Researcher: How does a small protein grip a surface where exposed hydrophobic side chains lie among charged ones, many of them acidic? That is the problem posed by this site on a DNA mimic protein DMP19 C-terminal domain-containing protein from Planctomycetota.

The target sequence is: MNDPSTIVAERFDRIVADMASNGCARPDDLAENDRTIYYIVSTRCEMDMGGFNSVFDQLLSESELEYLITCLNRLHATSLANAFSRAHEALRAVRFFDDNGGADNMISDFDRADGTGLLEAIEEELRAGEELWMLDSTLAVLP

The starting 79-residue minibinder is: MPFKGLSKKIRKKLSKLKNIAVKSEEGEELFFKELKIVKKELGMSDEEYEEMARDLRDMIHRLREVYLHKKRLKKKEKR

Co-folded model of the target and the binder:
């Protein structure tokens, strides 16, 4: 079957399996296109299951978020890249990443400090879950 | 998006169970136990439920592999 969604999912599964069997390789050591697939698929799964906040609370460090934005720009997914860039800027403005790169931080603890619905507005501006899945036709053909 | 039509309260509850489901088979059982309750509350057909459940299970398993890998990396760095 050559459905793009199936191709991408199977490649993702191989990437994760290969990292585990290769002495626990780091995602940073993956070839560029594999690293791109790793982060986009991980992010869309986390977003579907836990929402936009969960991506930042649970899945991505600041440096991983920066890399994801780079990937999205490289793929010309400008709307997605802008959405994640705006989220990055909002989280930096409340100093979300200042402690341990954001590890163990929860966005809900920082909303009160901001006094706004900023994180909710970011989530409303993003159709990121669906848009990330729309990338499969692009991802499936990456060398 | 499998949760798109659900109330904010239900999505929040399932999202918290996702964190447990990703960590263990026992957590996954709890997630799907709650999901069956949601099926009944919303009157979902068996076919609608099974499609949603299959998609969620695939996503849970992929995320579990991601989080297991993060844990292995952290353990390797500590020696």
């Amino acid at each position: 079957m050559n459905d793009p969604s199936t191709i991408v999912a199977e490649r993702f599964d191989r990437i994760v399996a290969d990292m585990a069997s290769n002495g626990c390789a780091r995602p940073d050591d993956l070839a560029e296109n594999d690293r791109t697939i790793y982060y986009i698929v991980s992010t869309r799964c986390e977003m579907d299951m836990g929402g936009f906040n969960s991506v930042f609370d649970q899945l991505l460090s600041e440096s991983e978020l920066e890399y994801l934005i780079t990937c999205l720009n490289r793929l010309h997914a400008t709307s997605l890249a802008n959405a994640f860039s705006r989220a990055h800027e909002a989280l930096r403005a409340v100093r979300f990443f200042d402690d341990n790169g954001g590890a163990d931080n929860m966005i809900s603890d920082f909303d009160r400090a901001d006094g706004t619905g900023l994180l909710e507005a970011i989530e409303e501006e993003l159709r990121a879950g669906e848009e990330l899945w729309m990338l499969d036709s692009t991802l499936a053909v990456l060398p | 998006m499998p949760f798109k039509g659900l109330s904010k309260k239900i999505r929040k509850k399932l999202s918290k169970l996702k964190n447990i489901a990703v960590k263990s088979e026992e957590g996954e059982e709890l997630f799907f136990k709650e999901l069956k309750i949601v099926k009944k509350e919303l009157g979902m057909s068996d076919e609608e439920y099974e499609e949603m459940a299959r998609d969620l299970r695939d996503m849970i398993h992929r995320l579990r592999e991601v989080y297991l890998h993060k844990k292995r990396l952290k353990k390797k760095e500590k020696r």

Modeller: It has to cover nonpolar surface while giving partners to the polar groups it takes away from water. All structures and effects here come from computation, not experiment. Each variant is built on and compared with the best design so far, the reference, and its replacements carry forward only if it improves on it.

Researcher: Leu63, in the binder's third helix, rests against target Cys45, Glu46 and Met49. What does Leu63Tyr do?

Modeller: It is predicted to weaken binding greatly. No reliable bound arrangement emerges, perhaps because the larger ring cannot fit where leucine does.

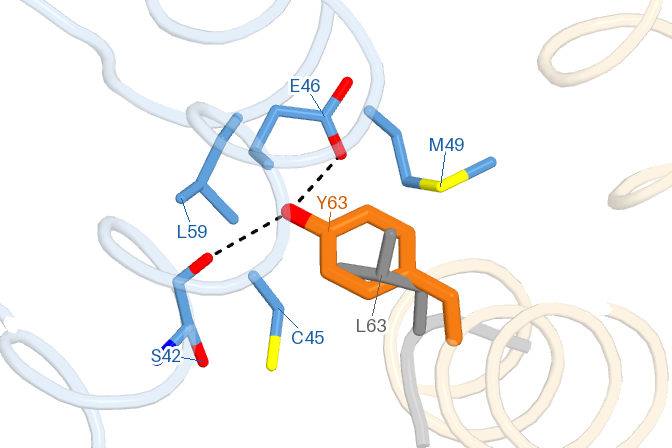
Leu63Tyr is shown with the old side chain gray, the new one orange, and target residues including Cys45, Glu46 and Met49 blue. These views use one predicted model apiece and draw its polar contacts as dashes; the description keeps to bonds found in a majority of the models.

Researcher: His69, further along that helix, touches target Met19 and Cys24 and hydrogen-bonds to the Ala25 backbone. What about His69Leu?

Modeller: Predicted affinity is essentially unchanged, so histidine stays. Leucine meets target Val16, Met19, Ala20 and Cys24, and nonpolar contact may offset the lost hydrogen bond.

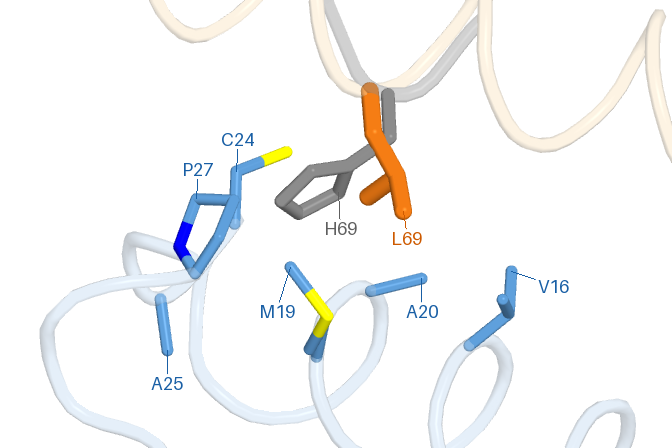
His69Leu is shown with target Val16, Met19, Ala20, Cys24 and Ala25.

Researcher: Its neighbour Lys70 lies against target Leu59, hydrogen-bonds to that residue's backbone and forms a salt bridge with Glu64. And Lys70Leu?

Modeller: Predicted affinity decreases sharply. The binder shifts, and leucine meets target Ala25 instead. Lysine's polar links probably help position the helix.

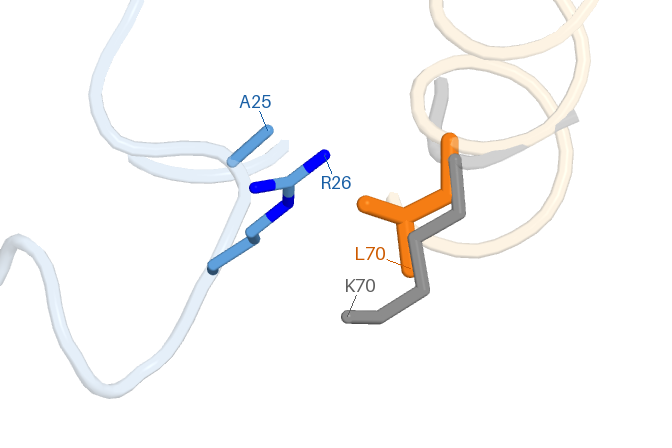
Lys70Leu is shown near target Ala25 and Arg26, with the old binder overlaid on the new pose.

Researcher: Phe3, in the binder's opening loop, touches target Met49, while Leu73 in the third helix touches target Cys24 and Arg26. How does Phe3Asn/Leu73Met fare?

Modeller: It is predicted to bind about as tightly, and is not kept. Asn3 has no stable contact, while Met73 retains leucine's partners, suggesting that the Phe3 ring is dispensable.

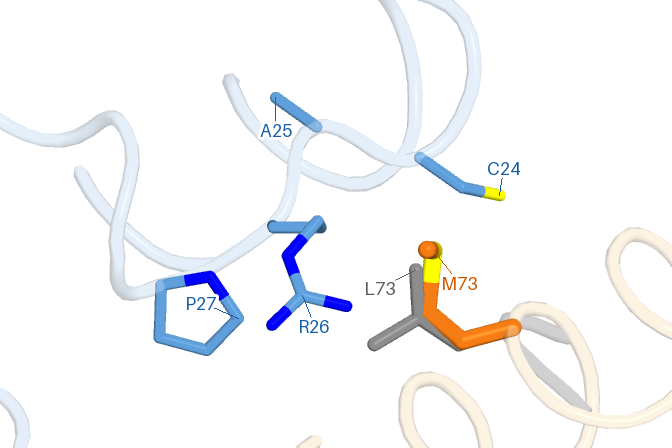
Leu73Met is shown with target Cys24 and Arg26.

Researcher: Leu56 in the third helix touches target Met49, and the binder's terminal Arg79 has no lasting contact. What follows from Leu56Phe/Arg79Asn?

Modeller: Predicted affinity increases, and this variant becomes the reference. Phe56 still meets target Met49, Asn79 stays free, and binder Pro2 and Phe3 lose contacts. The ring may cover methionine better, though neither replacement can be credited alone.

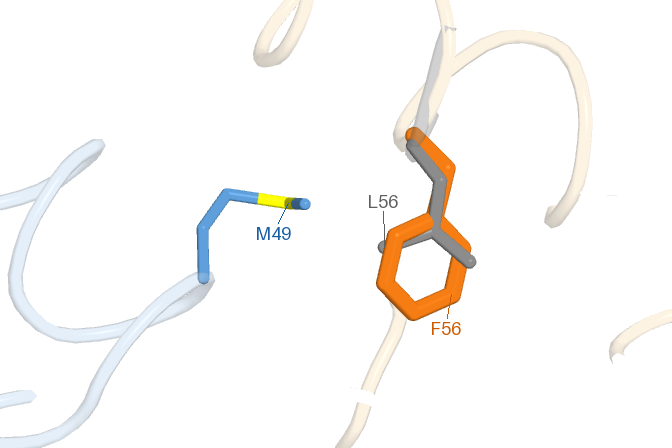
Leu56Phe is shown beside target Met49.

Researcher: In the same helix, Arg62 leans on target Phe12 and pairs with Asp13, while binder Arg72 grazes target Ala20 and Cys24. What of Arg62Met/Arg72Leu?

Modeller: It is predicted to bind more weakly. Met62 contacts target Ala9 and Phe12, and Leu72 only brushes target Cys24. The missing salt bridge is a plausible cause, but the two effects are not separated.

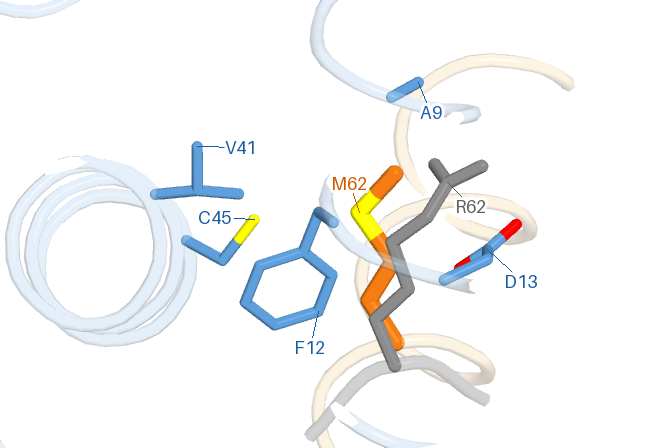
Arg62Met is shown with target Ala9, Phe12 and Asp13.

Researcher: Met59, also in the third helix, contacts target Cys45, Asp48 and Met49. What happens with Met59Ala?

Modeller: It is predicted to strengthen binding, and joins Leu56Phe/Arg79Asn in the reference. Alanine still reaches target Cys45 and Met49, while binder Arg62 gains contact with Cys45. Binder Met1 and Pro2 meet target Arg127 and Asp48, respectively. Less bulk may let the surrounding residues settle against the target.

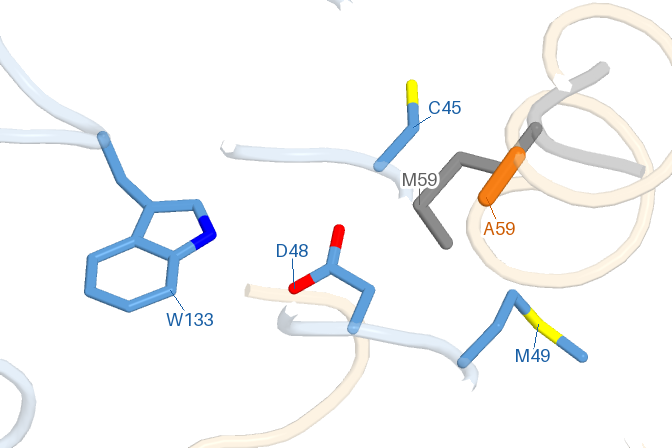
Met59Ala is shown with target Cys45, Asp48, Met49 and Trp133.

Researcher: Binder Phe56 sits against target Met49. What does Phe56Asn do?

Modeller: Predicted affinity decreases greatly. Asparagine scarcely reaches that methionine. Since leucine and phenylalanine both engage it, this position probably needs a sizeable hydrophobic side chain.

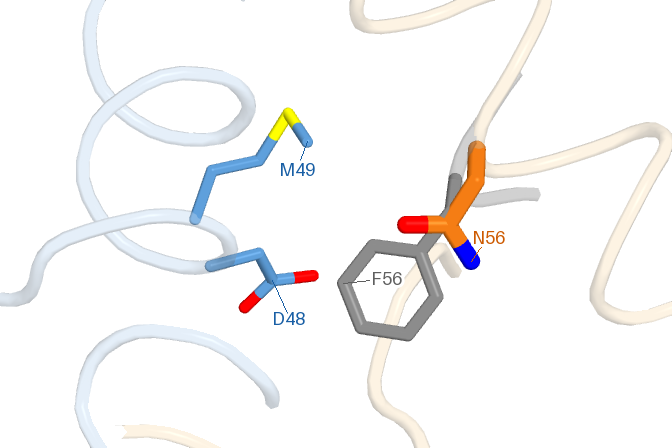
Phe56Asn is shown with target Asp48 and Met49.

Researcher: Lys18, in the first helix, forms a salt bridge with target Glu46, touches Met49 and Gly50, and hydrogen-bonds to Gln58. Binder Leu73 touches target Cys24 and Arg26. And Lys18Trp/Leu73Arg?

Modeller: That variant is predicted to bind far more weakly. Trp18 still touches target Met49 and Gly50 and hydrogen-bonds to Glu46, while Arg73 retains only target Arg26. Losing the charge pair may matter, as may losing the Gln58 and Cys24 contacts.

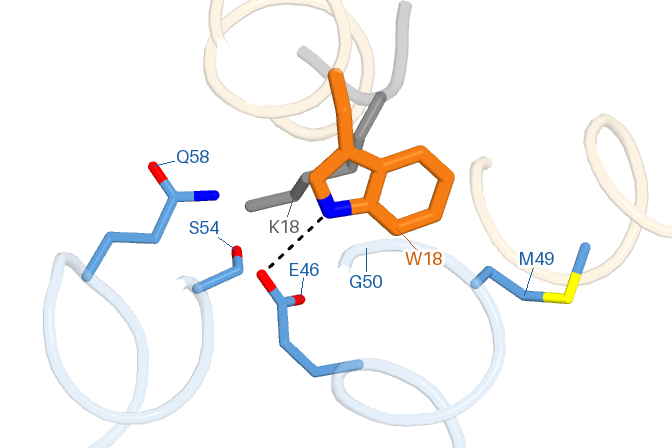
Lys18Trp is shown with target Glu46, Met49, Gly50 and Gln58.

Researcher: What about Leu63Ser/Lys76Arg? Leu63 covers target Cys45, Glu46 and Met49, and Lys76, late in the third helix, hydrogen-bonds to the backbone of target Gly23.

Modeller: The pair is predicted to weaken binding severely. Ser63 hydrogen-bonds to target Glu46, while Arg76 keeps the backbone bond and adds target Cys24. The likelier cause is the loss of leucine's packing, though it is not isolated here.

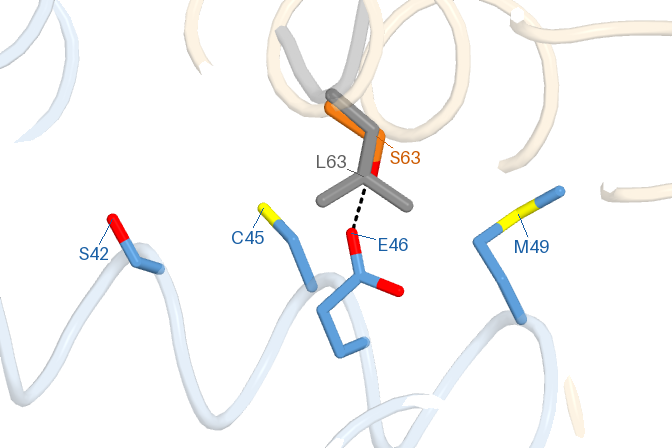
Leu63Ser is shown with target Cys45, Glu46 and Met49.

Researcher: In the first helix, Arg11 pairs with target Glu124 and lies against Arg127 despite their like charges. Binder Lys12 pairs with target Glu120. What does Arg11Asp/Lys12Tyr do?

Modeller: Predicted affinity decreases steeply. Neither new residue holds a contact. Both salt bridges disappear, and aspartate may also be repelled by this acidic stretch.

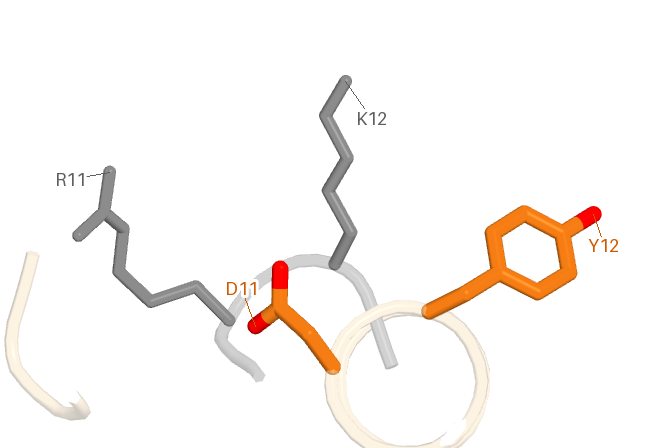
Arg11Asp/Lys12Tyr is shown with the old binder overlaid on the new pose and no target residue near enough to draw.

Researcher: And Arg11Lys alone, at that contact with target Glu124 and Arg127?

Modeller: It is predicted to bind much more weakly. Lysine finds no stable partner, so positive charge alone seems insufficient. Arginine's longer reach and flat guanidinium group may let it engage both target residues at once.

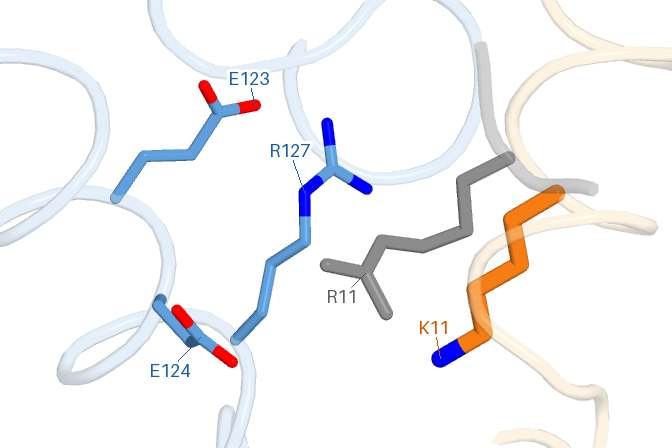
Arg11Lys is shown with target Glu123, Glu124 and Arg127.

Researcher: Arg11Glu reverses the charge facing target Glu124 and Arg127. How does it compare?

Modeller: It is predicted to weaken binding greatly. Glutamate forms no lasting contact, even with target Arg127. Repulsion from nearby target glutamates may compound the loss of arginine.

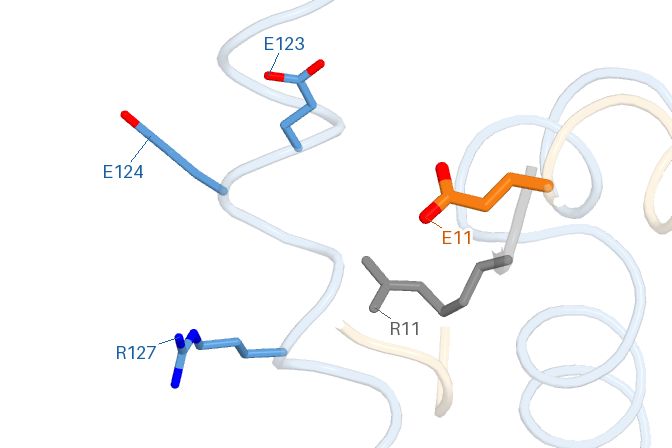
Arg11Glu is shown with target Glu123, Glu124 and Arg127.

Researcher: Binder Arg62 now touches target Phe12 and Cys45 and pairs with Asp13, while Leu63 meets target Cys45, Glu46 and Met49. What about Arg62Asn/Leu63Arg?

Modeller: Predicted affinity decreases drastically. The complex is too uncertain for contacts to be assigned. Removing a salt bridge while putting a charge into leucine's space could account for that.

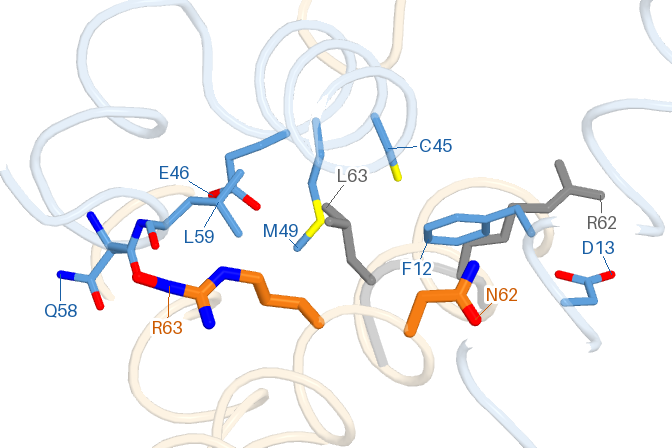
Arg62Asn/Leu63Arg is shown with target Phe12, Asp13, Cys45, Glu46 and Met49.

Researcher: Leu14 in the first helix grazes target Met49. Tyr67 in the third touches target Glu46, Gln58 and Leu59, hydrogen-bonding to the glutamate. And Leu14Tyr/Tyr67Phe?

Modeller: It is predicted to bind far more weakly. Tyr14 has no persistent contact, and Phe67 keeps only target Gln58 and Leu59. The missing hydroxyl may be responsible, but extra bulk at binder position 14 could contribute.

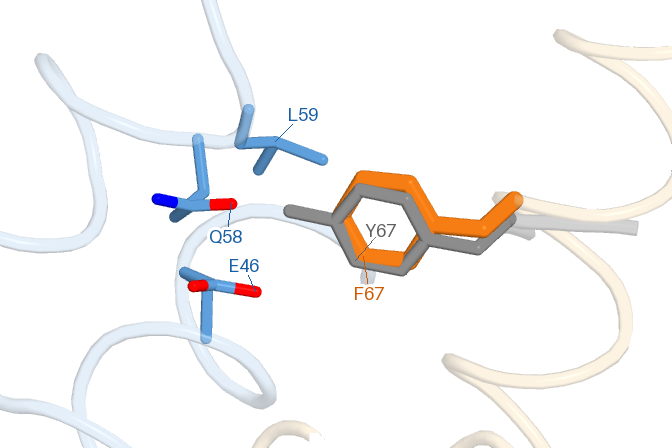
Tyr67Phe is shown with target Glu46, Gln58 and Leu59.

Researcher: His69 still touches target Met19 and Cys24 and bonds to the Ala25 backbone. What does His69Leu do in this reference?

Modeller: Predicted affinity stays about level, and histidine remains. Leucine keeps target Met19 and Cys24, again suggesting that the hydrogen bond is optional.

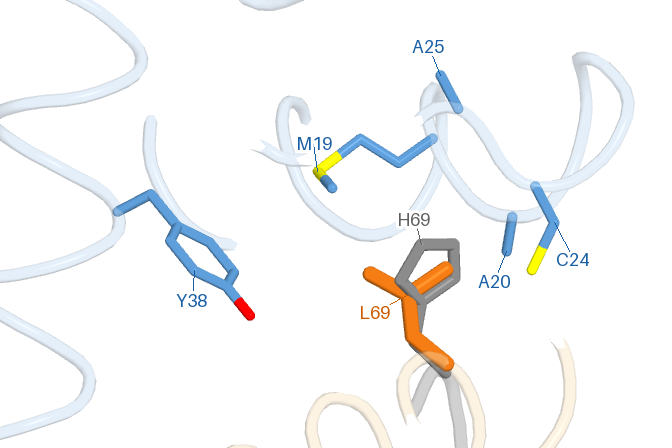
His69Leu is shown with target Met19, Cys24 and Ala25.

Researcher: How does Leu63Thr fare, where leucine meets target Cys45, Glu46 and Met49?

Modeller: It is predicted to weaken binding. Threonine only skims the first two and loses Met49, probably being too short and polar to fill the space.

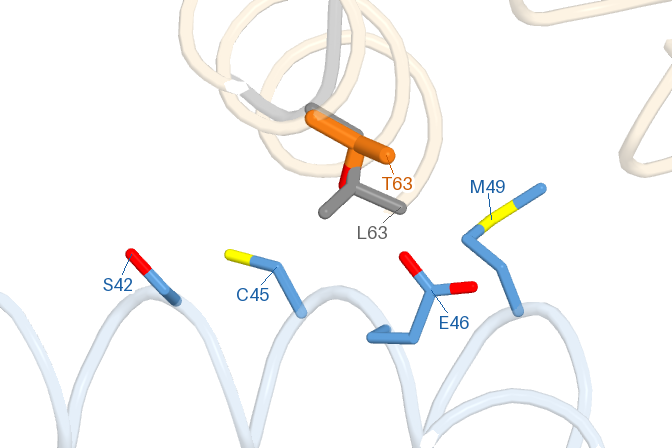
Leu63Thr is shown with target Ser42, Cys45, Glu46 and Met49.

Researcher: Phe31 in the second helix touches target Met49, and Arg62 engages target Phe12, Asp13 and Cys45. What of Phe31Leu/Arg62Leu?

Modeller: Predicted affinity decreases greatly. Leu31 hardly reaches target Met49, while Leu62 keeps target Phe12 and Cys45 without the salt bridge. Either loss, or both, could explain it.

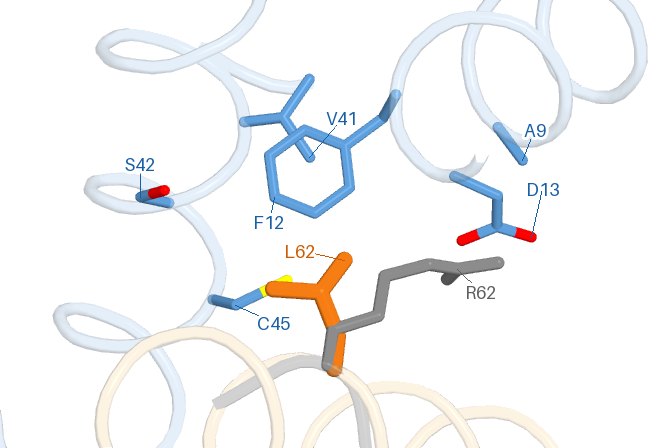
Arg62Leu is shown with target Phe12, Asp13 and Cys45.

Researcher: Which design is best overall?

Modeller: The one carrying Leu56Phe/Met59Ala/Arg79Asn, which is predicted to bind far more tightly than the starting design, with a confidently modelled interface.

Its sequence is: MPFKGLSKKIRKKLSKLKNIAVKSEEGEELFFKELKIVKKELGMSDEEYEEMARDFRDAIHRLREVYLHKKRLKKKEKN

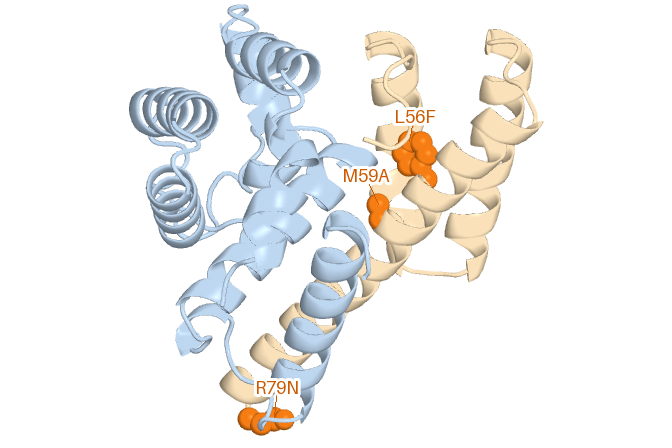
The whole final complex is shown with the target pale blue, the binder pale orange and side chains that differ from the start as orange spheres.

Researcher: What does this target want from a binder?

Modeller: The predictions favor a fitted hydrophobic cluster around target Met49, formed by binder Phe31, Phe56, Ala59, Ile60 and Leu63. Size matters differently across it: position 56 suits a large nonpolar side chain, 59 does better with alanine than methionine, and 63 prefers leucine to every alternative tried.

Around that cluster, they favor specific polar partners. The clearest cases are binder Arg11 against target Glu124 and Arg127, and binder Lys70 at the backbone of target Leu59. Binder Lys18 and Tyr67 facing target Glu46, Arg62 facing target Asp13, and Lys12 facing target Glu120 also look worth keeping, though that evidence comes only from paired replacements. Binder positions 3, 69 and 73 appear more tolerant.

The predictions argue against bulky or polar residues at binder position 63, a small polar one at 56, and trading polar links with the target's acidic residues for hydrophobic contact alone. At position 11 they disfavor both an acid and lysine, so preserving a charge does not guarantee preserving its interaction.